Researcher: The target is the divalent-cation tolerance protein CutA from Betaproteobacteria.

Target sequence: MNPILIITNMPDKMRALTLAEKLISKRLAACVNVQAECTSVYRWQDKIETTREVPIFIKTLAQHYIQVEKAIKAAHPDELPEIITVPISGGLPAYLRWIADETLILDKK

Starting antibody Fv: VH: QVQLQETGGGLVQPGASMKLSCKASGFTFMTYFIYWVRQRPGQGLEWVAWIDMDSGKKDYNDKVKGRATITRDTSSNTAYLQMSSLTSEDTAVYYCARLQFLEFYWGQGTTVTVSS VL: DIVLTQTPLTLPVSPGQRATISCRASQSLYDDLFANLQWYQQKPGQPPKLLVYWGDNLKSGVPARFSGSGSGTDFTLTIHPVEPEDFATYFCQQRRDGLLTFGGGTKLEIK

A model of the two together, with the target as the first chain:
């Protein structure tokens, strides 16, 4: 079991919630935390940009990363969406088991 | 138990204004989008306006822009829809609905009839 | 904007028969993981009730005689066998681009 936290920023809360709903319903994530809007400051094409974004924290297993990445890219308007992973090195054992249980994709083929 | 209740419908004259209310019970509005959706007699459903109860961000159907105002009162868990310059085309059942996980949870609706 | 066109407008059927309702979108509603289309049932004097989400997922508590299918631009709601309580109006609805749109509805009537 390799729990990870995937972090991405959506352009608005509606898109963030829609992505969260898709991930939960397909068992690609156990929990998605949709954060308060933040201000992002970064350099893009040699200019300092400031934008408003909605960060989301996606709790899942490493084996689901590729499909979660596909879902984020399909939902995101930007050509280079921020998508990073953080290994979850520990936590409450029952909570980590819950992540694994809720992302268990039962094959119905 | 989550419930939405619309009030403020009734008979109004052409050119008048109306204010509809949508009160939630059994949950806080702070985490949801509230939509106003109307259904004209014998017609389908048509989105009118939405508001994010947390941030206050909002949008309107182009058909009502300029004469509609959606607001919220977070202390009373209530969303409001004001419309002015009403015509017979505004005669409809007006529903409020909250968007939560894949689906809308609908109130019972309030009927607005615009006639002279 | 994405336009949803439902056919037929009125569908007469007898109880026990199969009813097939179509919804065509002006643009594809499919992404790599989901068909972004929902089906609702509405009875007179009542608000709409969700039946099927994302093309083919049956909402918990909805009878198995309802099913959704399709992808891309063409979607179908099937009811088999039709029961007396199923006579109602059915709407498709989409939310792909953040815009909310509904189809015009199909009235399922006793033949």
């Amino acid at each position: 079991m390799n729990p990870i936290l995937i972090i991405t920023n959506m352009p608005d809360k509606m898109r963030a919630l829609t992505l969260a709903e898709k991930l939960i319903s397909k068992r690609l994530a156990a929990c998605v935390n949709v954060q308060a809007e933040c201000t992002s400051v970064y350099r893009w094409q040699d200019k300092i940009e400031t934008t408003r974004e909605v960060p989301i924290f996606i709790k899942t297993l490493a084996q689901h990363y590729i499909q979660v990445e596909k879902a984020i890219k399909a939902a995101h308007p930007d050509e280079l969406p921020e998508i990073i992973t953080v290994p979850i090195s520990g936590g409450l054992p029952a909570y980590l088991r819950w992540i694994a249980d809720e992302t268990l994709i039962l094959d119905k083929k | 138990q989550v419930q939405l209740q619309e009030t403020g419908g009734g008979l109004v004259q052409p050119g008048a204004s109306m204010k509809l209310s949508c009160k939630a019970s059994g949950f806080t509005f702070m985490t949801y989008f509230i939509y106003w959706v109307r259904q004209r007699p014998g017609q389908g459903l048509e989105w009118v306006a939405w508001i994010d109860m947390d941030s206050g961000k909002k949008d309107y159907n182009d058909k009502v822009k300029g004469r509609a105002t959606i607001t919220r009162d977070t202390s009373s868990n209530t969303a409001y829809l004001q419309m002015s310059s009403l015509t017979s085309e505004d005669t409809a059942v007006y529903y409020c609905a909250r968007l939560q996980f894949l689906e809308f949870y609908w109130g019972q609706g309030t009927t607005v009839t615009v006639s002279s | 904007d994405i336009v949803l066109t439902q056919t037929p407008l009125t569908l007469p059927v007898s109880p026990g028969q199969r009813a097939t309702i179509s919804c065509r979108a002006s643009q594809s509603l499919y992404d790599d993981l989901f068909a972004n289309l929902q089906w609702y049932q509405q009875k007179p004097g009542q608000p709409p009730k969700l039946l099927v989400y994302w093309g083919d997922n049956l909402k918990s508590g909805v009878p198995a005689r309802f099913s959704g299918s399709g992808s891309g631009t063409d979607f179908t709601l099937t009811i088999h066998p039709v029961e007396p309580e199923d006579f109602a109006t059915y709407f498709c609805q989409q939310r792909r681009d953040g815009l909310l749109t509904f189809g015009g509805g199909t009235k399922l009537e006793i033949k």

Modeller: Every structure and every effect on binding here is a computed prediction, not a measurement.

Researcher: Numbering each chain sequentially, the first variant is VL p.Asp32Tyr in CDR-L1, where the aspartate has no stable target contact. What happens?

Modeller: It is predicted to boost binding and becomes the working design. The tyrosine lies against Gln67, Lys70 and Ala71 on a target helix, probably supplying surface that aspartate lacks. Neighbouring VL Leu33 gains contacts with target Lys22 and Lys26, though some others disappear, including the salt bridge from VL Arg95 to target Glu21.

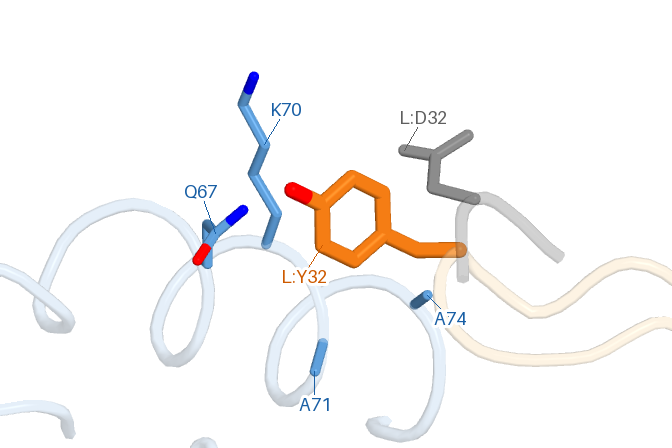
VL p.Asp32Tyr beside target Gln67, Lys70 and Ala71, with the old side chain gray, the new one orange and target residues blue. The close-ups each come from a single predicted structure, whose polar contacts are dashed; the text follows the consensus of the predictions, so the two can differ.

Researcher: Next, VH p.Leu102His comes with VL p.Phe34Met. The CDR-H3 leucine touches target Thr18, Glu21 and Lys22, hydrogen bonding to Glu21 through its backbone. The phenylalanine meets target Lys22, Ser25 and Lys26.

Modeller: The pair comes out far ahead in the prediction, and both are carried forward. Histidine keeps the backbone bond and adds a side-chain hydrogen bond to Glu21, while methionine stays against both lysines. A polar partner may suit the glutamate, but neither substitution can be credited alone.

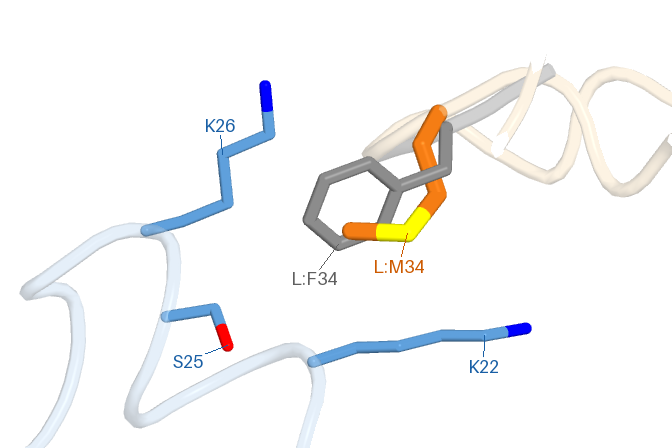
VL p.Phe34Met with target Lys22, Ser25 and Lys26.

Researcher: VL Asp31 forms a salt bridge with target Lys22. How does VL p.Asp31Ile fare?

Modeller: It is expected to be a much weaker binder, and no reliable bound arrangement emerges. Isoleucine cannot pair with the lysine's charge, which plausibly removes an anchor.

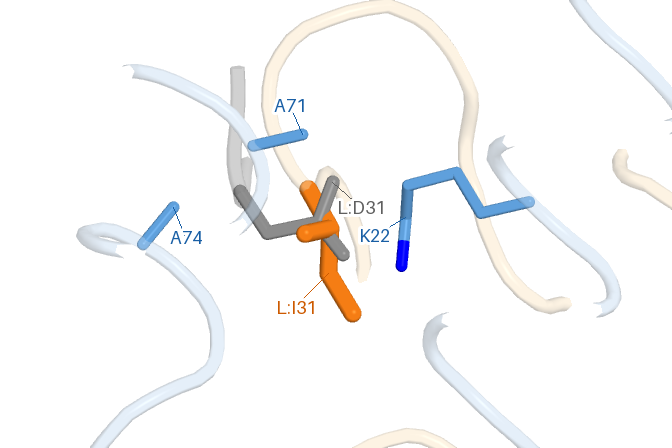
VL p.Asp31Ile near target Lys22, Ala71 and Ala74.

Researcher: And VH p.Met30Thr, in CDR-H1? The methionine makes no lasting contact with the target.

Modeller: Predicted binding is essentially unchanged, so methionine stays. Threonine doesn't engage the target either, which likely explains the indifference.

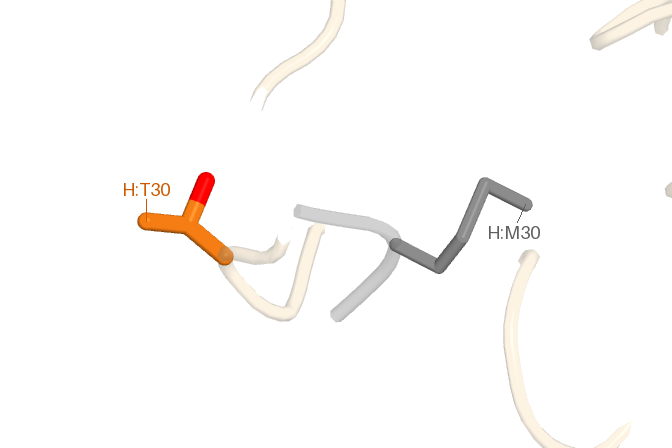
VH p.Met30Thr, with the old binder overlaid on the new pose and no target residue close enough to draw.

Researcher: In CDR-H2, VH Trp50 rests against target Met14. What about VH p.Trp50Tyr?

Modeller: That comes out about level in the prediction, and tryptophan remains. Tyrosine also meets Met14, though VH Phe33 loses touch with target Leu17. Either aromatic ring seems adequate beside the methionine.

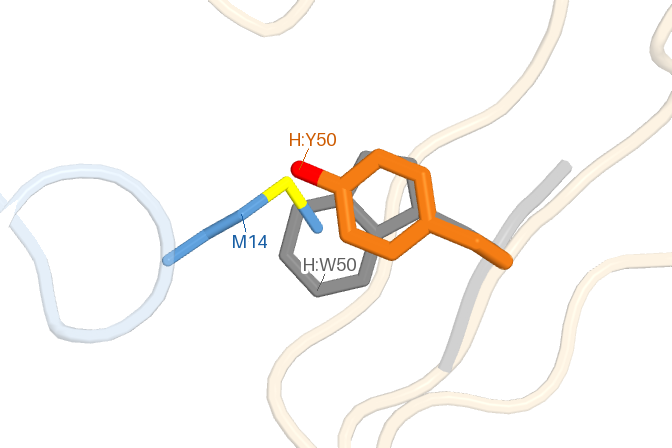
VH p.Trp50Tyr beside target Met14.

Researcher: Now VH p.Phe33Pro together with VL p.Tyr32Phe. The phenylalanine covers target Lys13, Met14 and Leu17, and the tyrosine covers target Gln67, Lys70 and Ala71.

Modeller: Together they are predicted to diminish binding, so neither is kept. VL Phe32 retains the tyrosine's contacts, but proline reaches only Met14. Nearby VH residues pick up Lys13 and Leu17, apparently without compensating. I suspect the lost VH ring, though this variant cannot separate the substitutions.

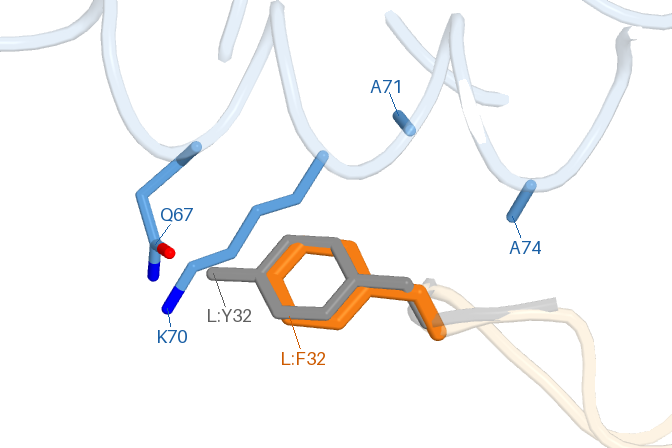
VL p.Tyr32Phe with target Gln67, Lys70 and Ala71.

Researcher: What does VL p.Tyr32Phe do alone, at that same helical patch?

Modeller: It makes little difference to predicted binding, and the working design keeps tyrosine. The same target residues are contacted, so the hydroxyl looks dispensable. That points to the proline as the previous variant's liability.

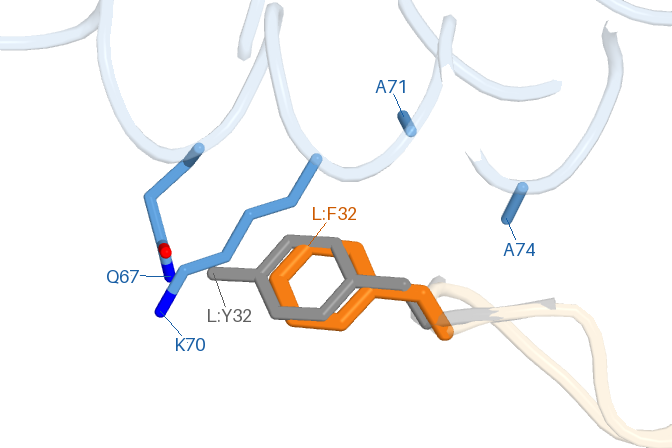
The lone substitution VL p.Tyr32Phe beside target Gln67, Lys70 and Ala71.

Researcher: VL Asn36, in CDR-L1, hydrogen bonds to target Lys22. What follows from VL p.Asn36Asp?

Modeller: We expect a stronger binder, and this becomes the working design. Aspartate sits against Lys22 and forms a salt bridge, although VL Asp97 loses a backbone hydrogen bond to target Arg15. The likely gain is added charge with almost no change in shape, so the lysine now lies between VL Asp31 and VL Asp36.

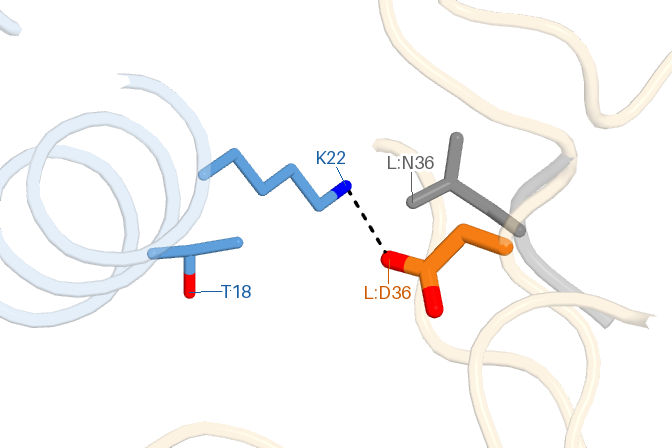
VL p.Asn36Asp with target Thr18 and Lys22.

Researcher: Consider VL p.Leu33Gln with VL p.Arg96Val. The leucine touches target Lys22, Lys26 and Ala71, with a backbone hydrogen bond to Lys26. The CDR-L3 arginine only grazes target Ala74.

Modeller: This variant falls far behind in the prediction and is set aside. Glutamine just brushes Lys26, and valine has no persistent contact. New polar links to target Gln67 and Arg15 form elsewhere without rescuing it. Leucine probably suits the alanine and the lysines' hydrocarbon stems better, but the valine may share responsibility.

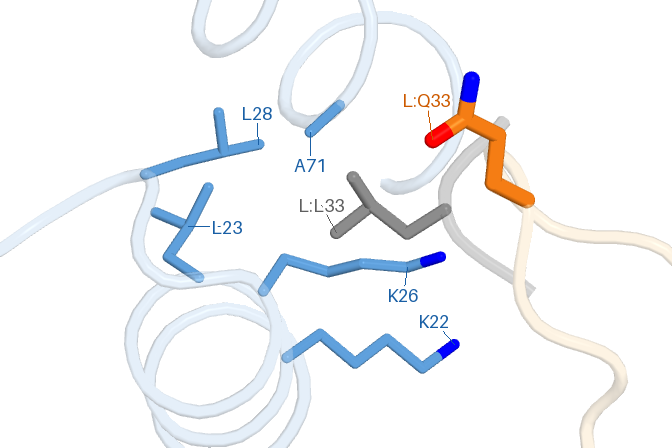
VL p.Leu33Gln among target Lys22, Lys26, Leu28 and Ala71.

Researcher: Then VH p.Lys57Asn plus VL p.Asp31Glu. Both original residues make salt bridges, the CDR-H2 lysine to Glu37 in a target loop and the aspartate to target Lys22.

Modeller: They are predicted to diminish binding sharply, and both are dropped. Asparagine hardly reaches Glu37. Glutamate still pairs with Lys22, but VL Asp36 loses its bridge and VL Leu33 its backbone bond to target Lys26. The longer acid may disturb CDR-L1, the missing Glu37 bridge may matter, or both.

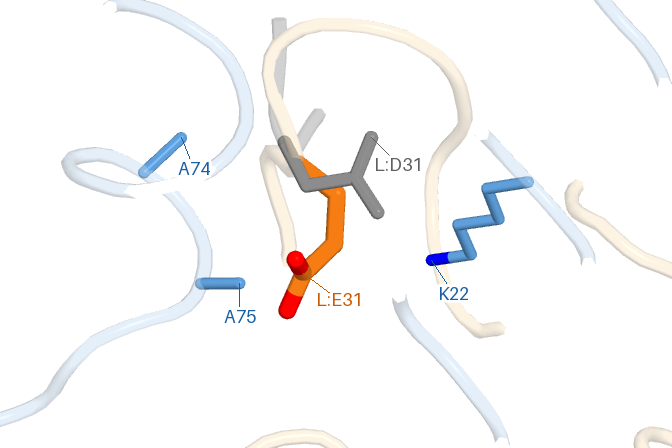
VL p.Asp31Glu near target Lys22 and Ala74.

Researcher: What about VL p.Tyr32Gly, where the ring meets target Gln67, Lys70 and Ala71?

Modeller: The prediction puts it behind the working design. Glycine leaves those residues uncovered and makes only a faint contact with target Ala74. Lost packing is the probable cause, perhaps along with a looser loop.

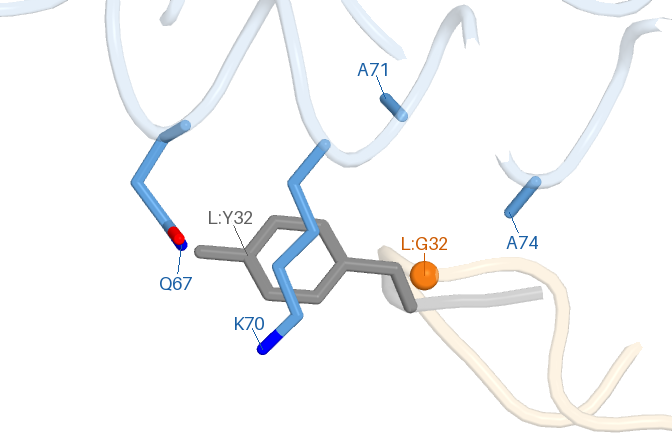
VL p.Tyr32Gly with target Gln67, Lys70, Ala71 and Ala74.

Researcher: In CDR-L3, VL Arg95 currently hydrogen bonds to target Thr18. How does VL p.Arg95Ser compare?

Modeller: A weaker binder is expected, so arginine stays. Serine holds no consistent target contact, presumably because it is too short to reach the threonine.

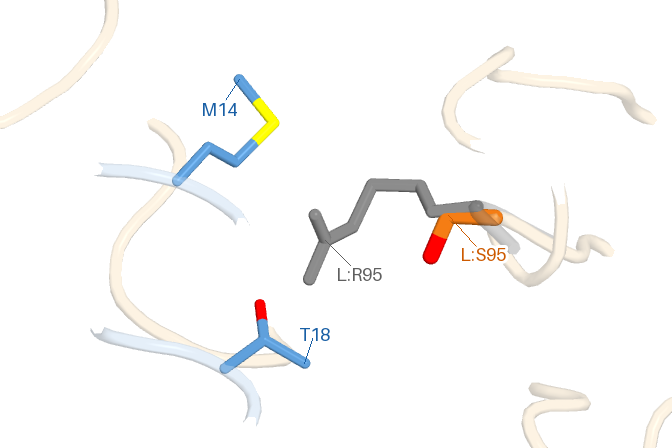
VL p.Arg95Ser near target Met14 and Thr18.

Researcher: VL p.Tyr32Asp puts the starting residue back in place of the ring against target Gln67, Lys70 and Ala71. And the result?

Modeller: The reversion is predicted to diminish binding and isn't adopted. Aspartate touches only target Ala74, forming no salt bridge with Lys70, and VL Arg95 loses its bond to target Thr18. With the glycine and phenylalanine variants, this suggests that the patch favors a broad ring.

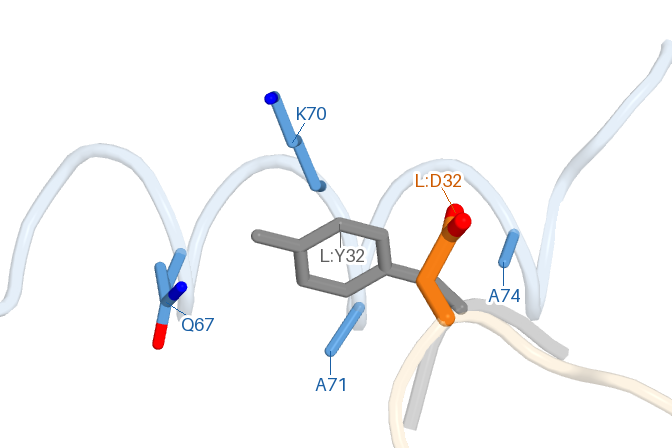
VL p.Tyr32Asp beside target Gln67, Lys70, Ala71 and Ala74.

Researcher: What happens with VL p.Asp31Asn, at the salt bridge to target Lys22?

Modeller: It comes out behind in the prediction, so aspartate is retained. Asparagine merely skims target Lys22 and Ala74. Since its shape is so similar, the missing charge is the likely explanation.

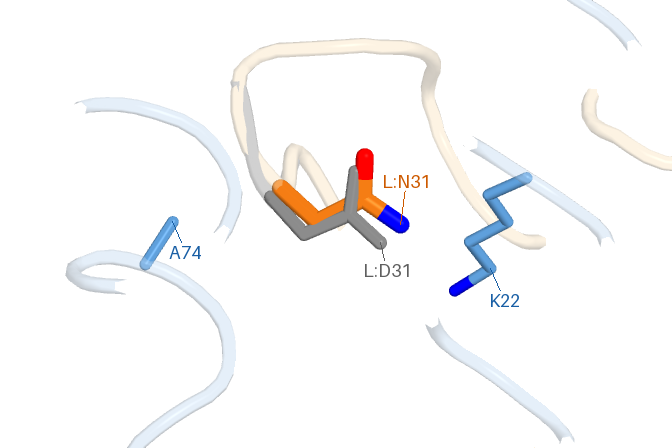
VL p.Asp31Asn with target Lys22 and Ala74.

Researcher: In CDR-H3, take VH p.Phe101Asn with VH p.His102Arg. Both original residues lie against target Glu21, and histidine hydrogen bonds to it through backbone and side chain.

Modeller: The combination is expected to be a weaker binder and is not kept. Both new residues still contact Glu21, and arginine retains the backbone bond and makes a salt bridge. However, VL Arg95 loses its bond to target Thr18. That loss or the missing phenyl ring could outweigh the bridge, but the contacts don't settle it.

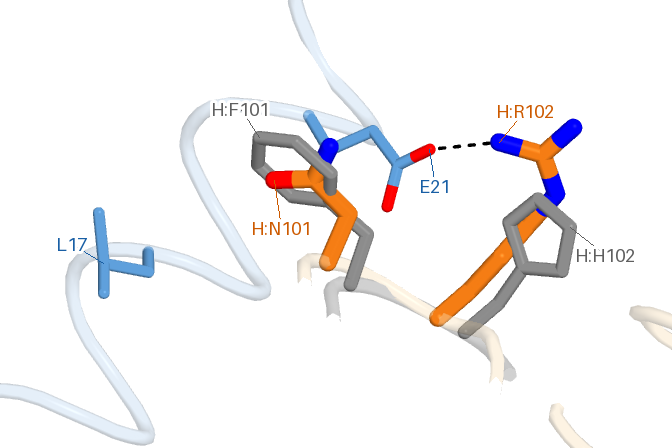
VH p.Phe101Asn and VH p.His102Arg near target Leu17 and Glu21.

Researcher: And VL p.Asp31Tyr, replacing the aspartate paired with target Lys22?

Modeller: It is predicted to diminish binding greatly, leaving the working design as it is. No dependable pose is found. Like isoleucine, tyrosine removes the charge and adds bulk, which may be why both fare worse than asparagine.

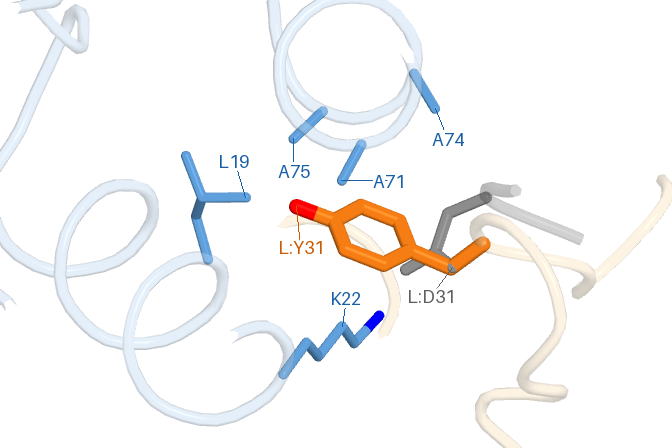
VL p.Asp31Tyr among target Leu19, Lys22, Ala71 and Ala74.

Researcher: Which design is best overall?

Modeller: The one carrying VH p.Leu102His with VL p.Asp32Tyr, p.Phe34Met and p.Asn36Asp. It is expected to be a far stronger binder than the starting Fv, and its interface is modelled with confidence.

Final sequence: VH: QVQLQETGGGLVQPGASMKLSCKASGFTFMTYFIYWVRQRPGQGLEWVAWIDMDSGKKDYNDKVKGRATITRDTSSNTAYLQMSSLTSEDTAVYYCARLQFHEFYWGQGTTVTVSS VL: DIVLTQTPLTLPVSPGQRATISCRASQSLYDYLMADLQWYQQKPGQPPKLLVYWGDNLKSGVPARFSGSGSGTDFTLTIHPVEPEDFATYFCQQRRDGLLTFGGGTKLEIK

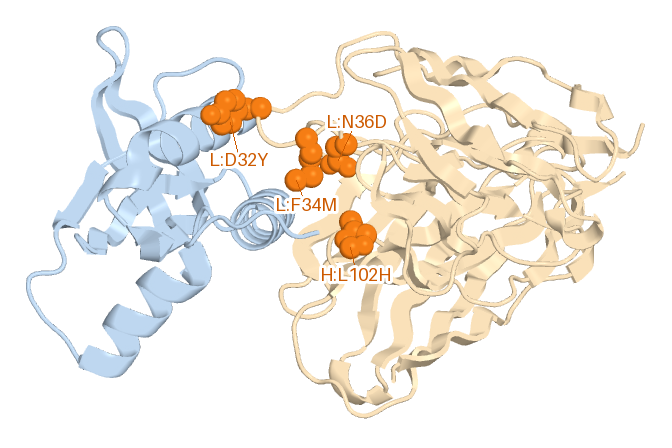
The whole final complex, with the target pale blue, the binder pale orange and side chains that differ from the start as orange spheres.

Researcher: So what does this target want from a binder?

Modeller: The predictions favor short acids at VL 31 and 36 around target Lys22, and an aromatic ring at VL 32 against target Gln67, Lys70 and Ala71. They also favor a long hydrogen-bonding residue, arginine, at VL 95 for target Thr18.

Support is less direct, coming from paired substitutions, for hydrophobic VL Leu33 and Met34 along target Lys22 and Lys26, VH Phe101 and His102 at target Glu21, and VH Lys57 opposite target Glu37. Target Met14 is covered by rings at VH 33 and 50, the latter accepting tryptophan or tyrosine. VH Asp52 and Asp54 pair with target Lys13, though neither is varied.

The predictions argue against uncharged residues at VL 31, especially bulky ones, small side chains at VL 32 or 95, and probably proline at VH 33.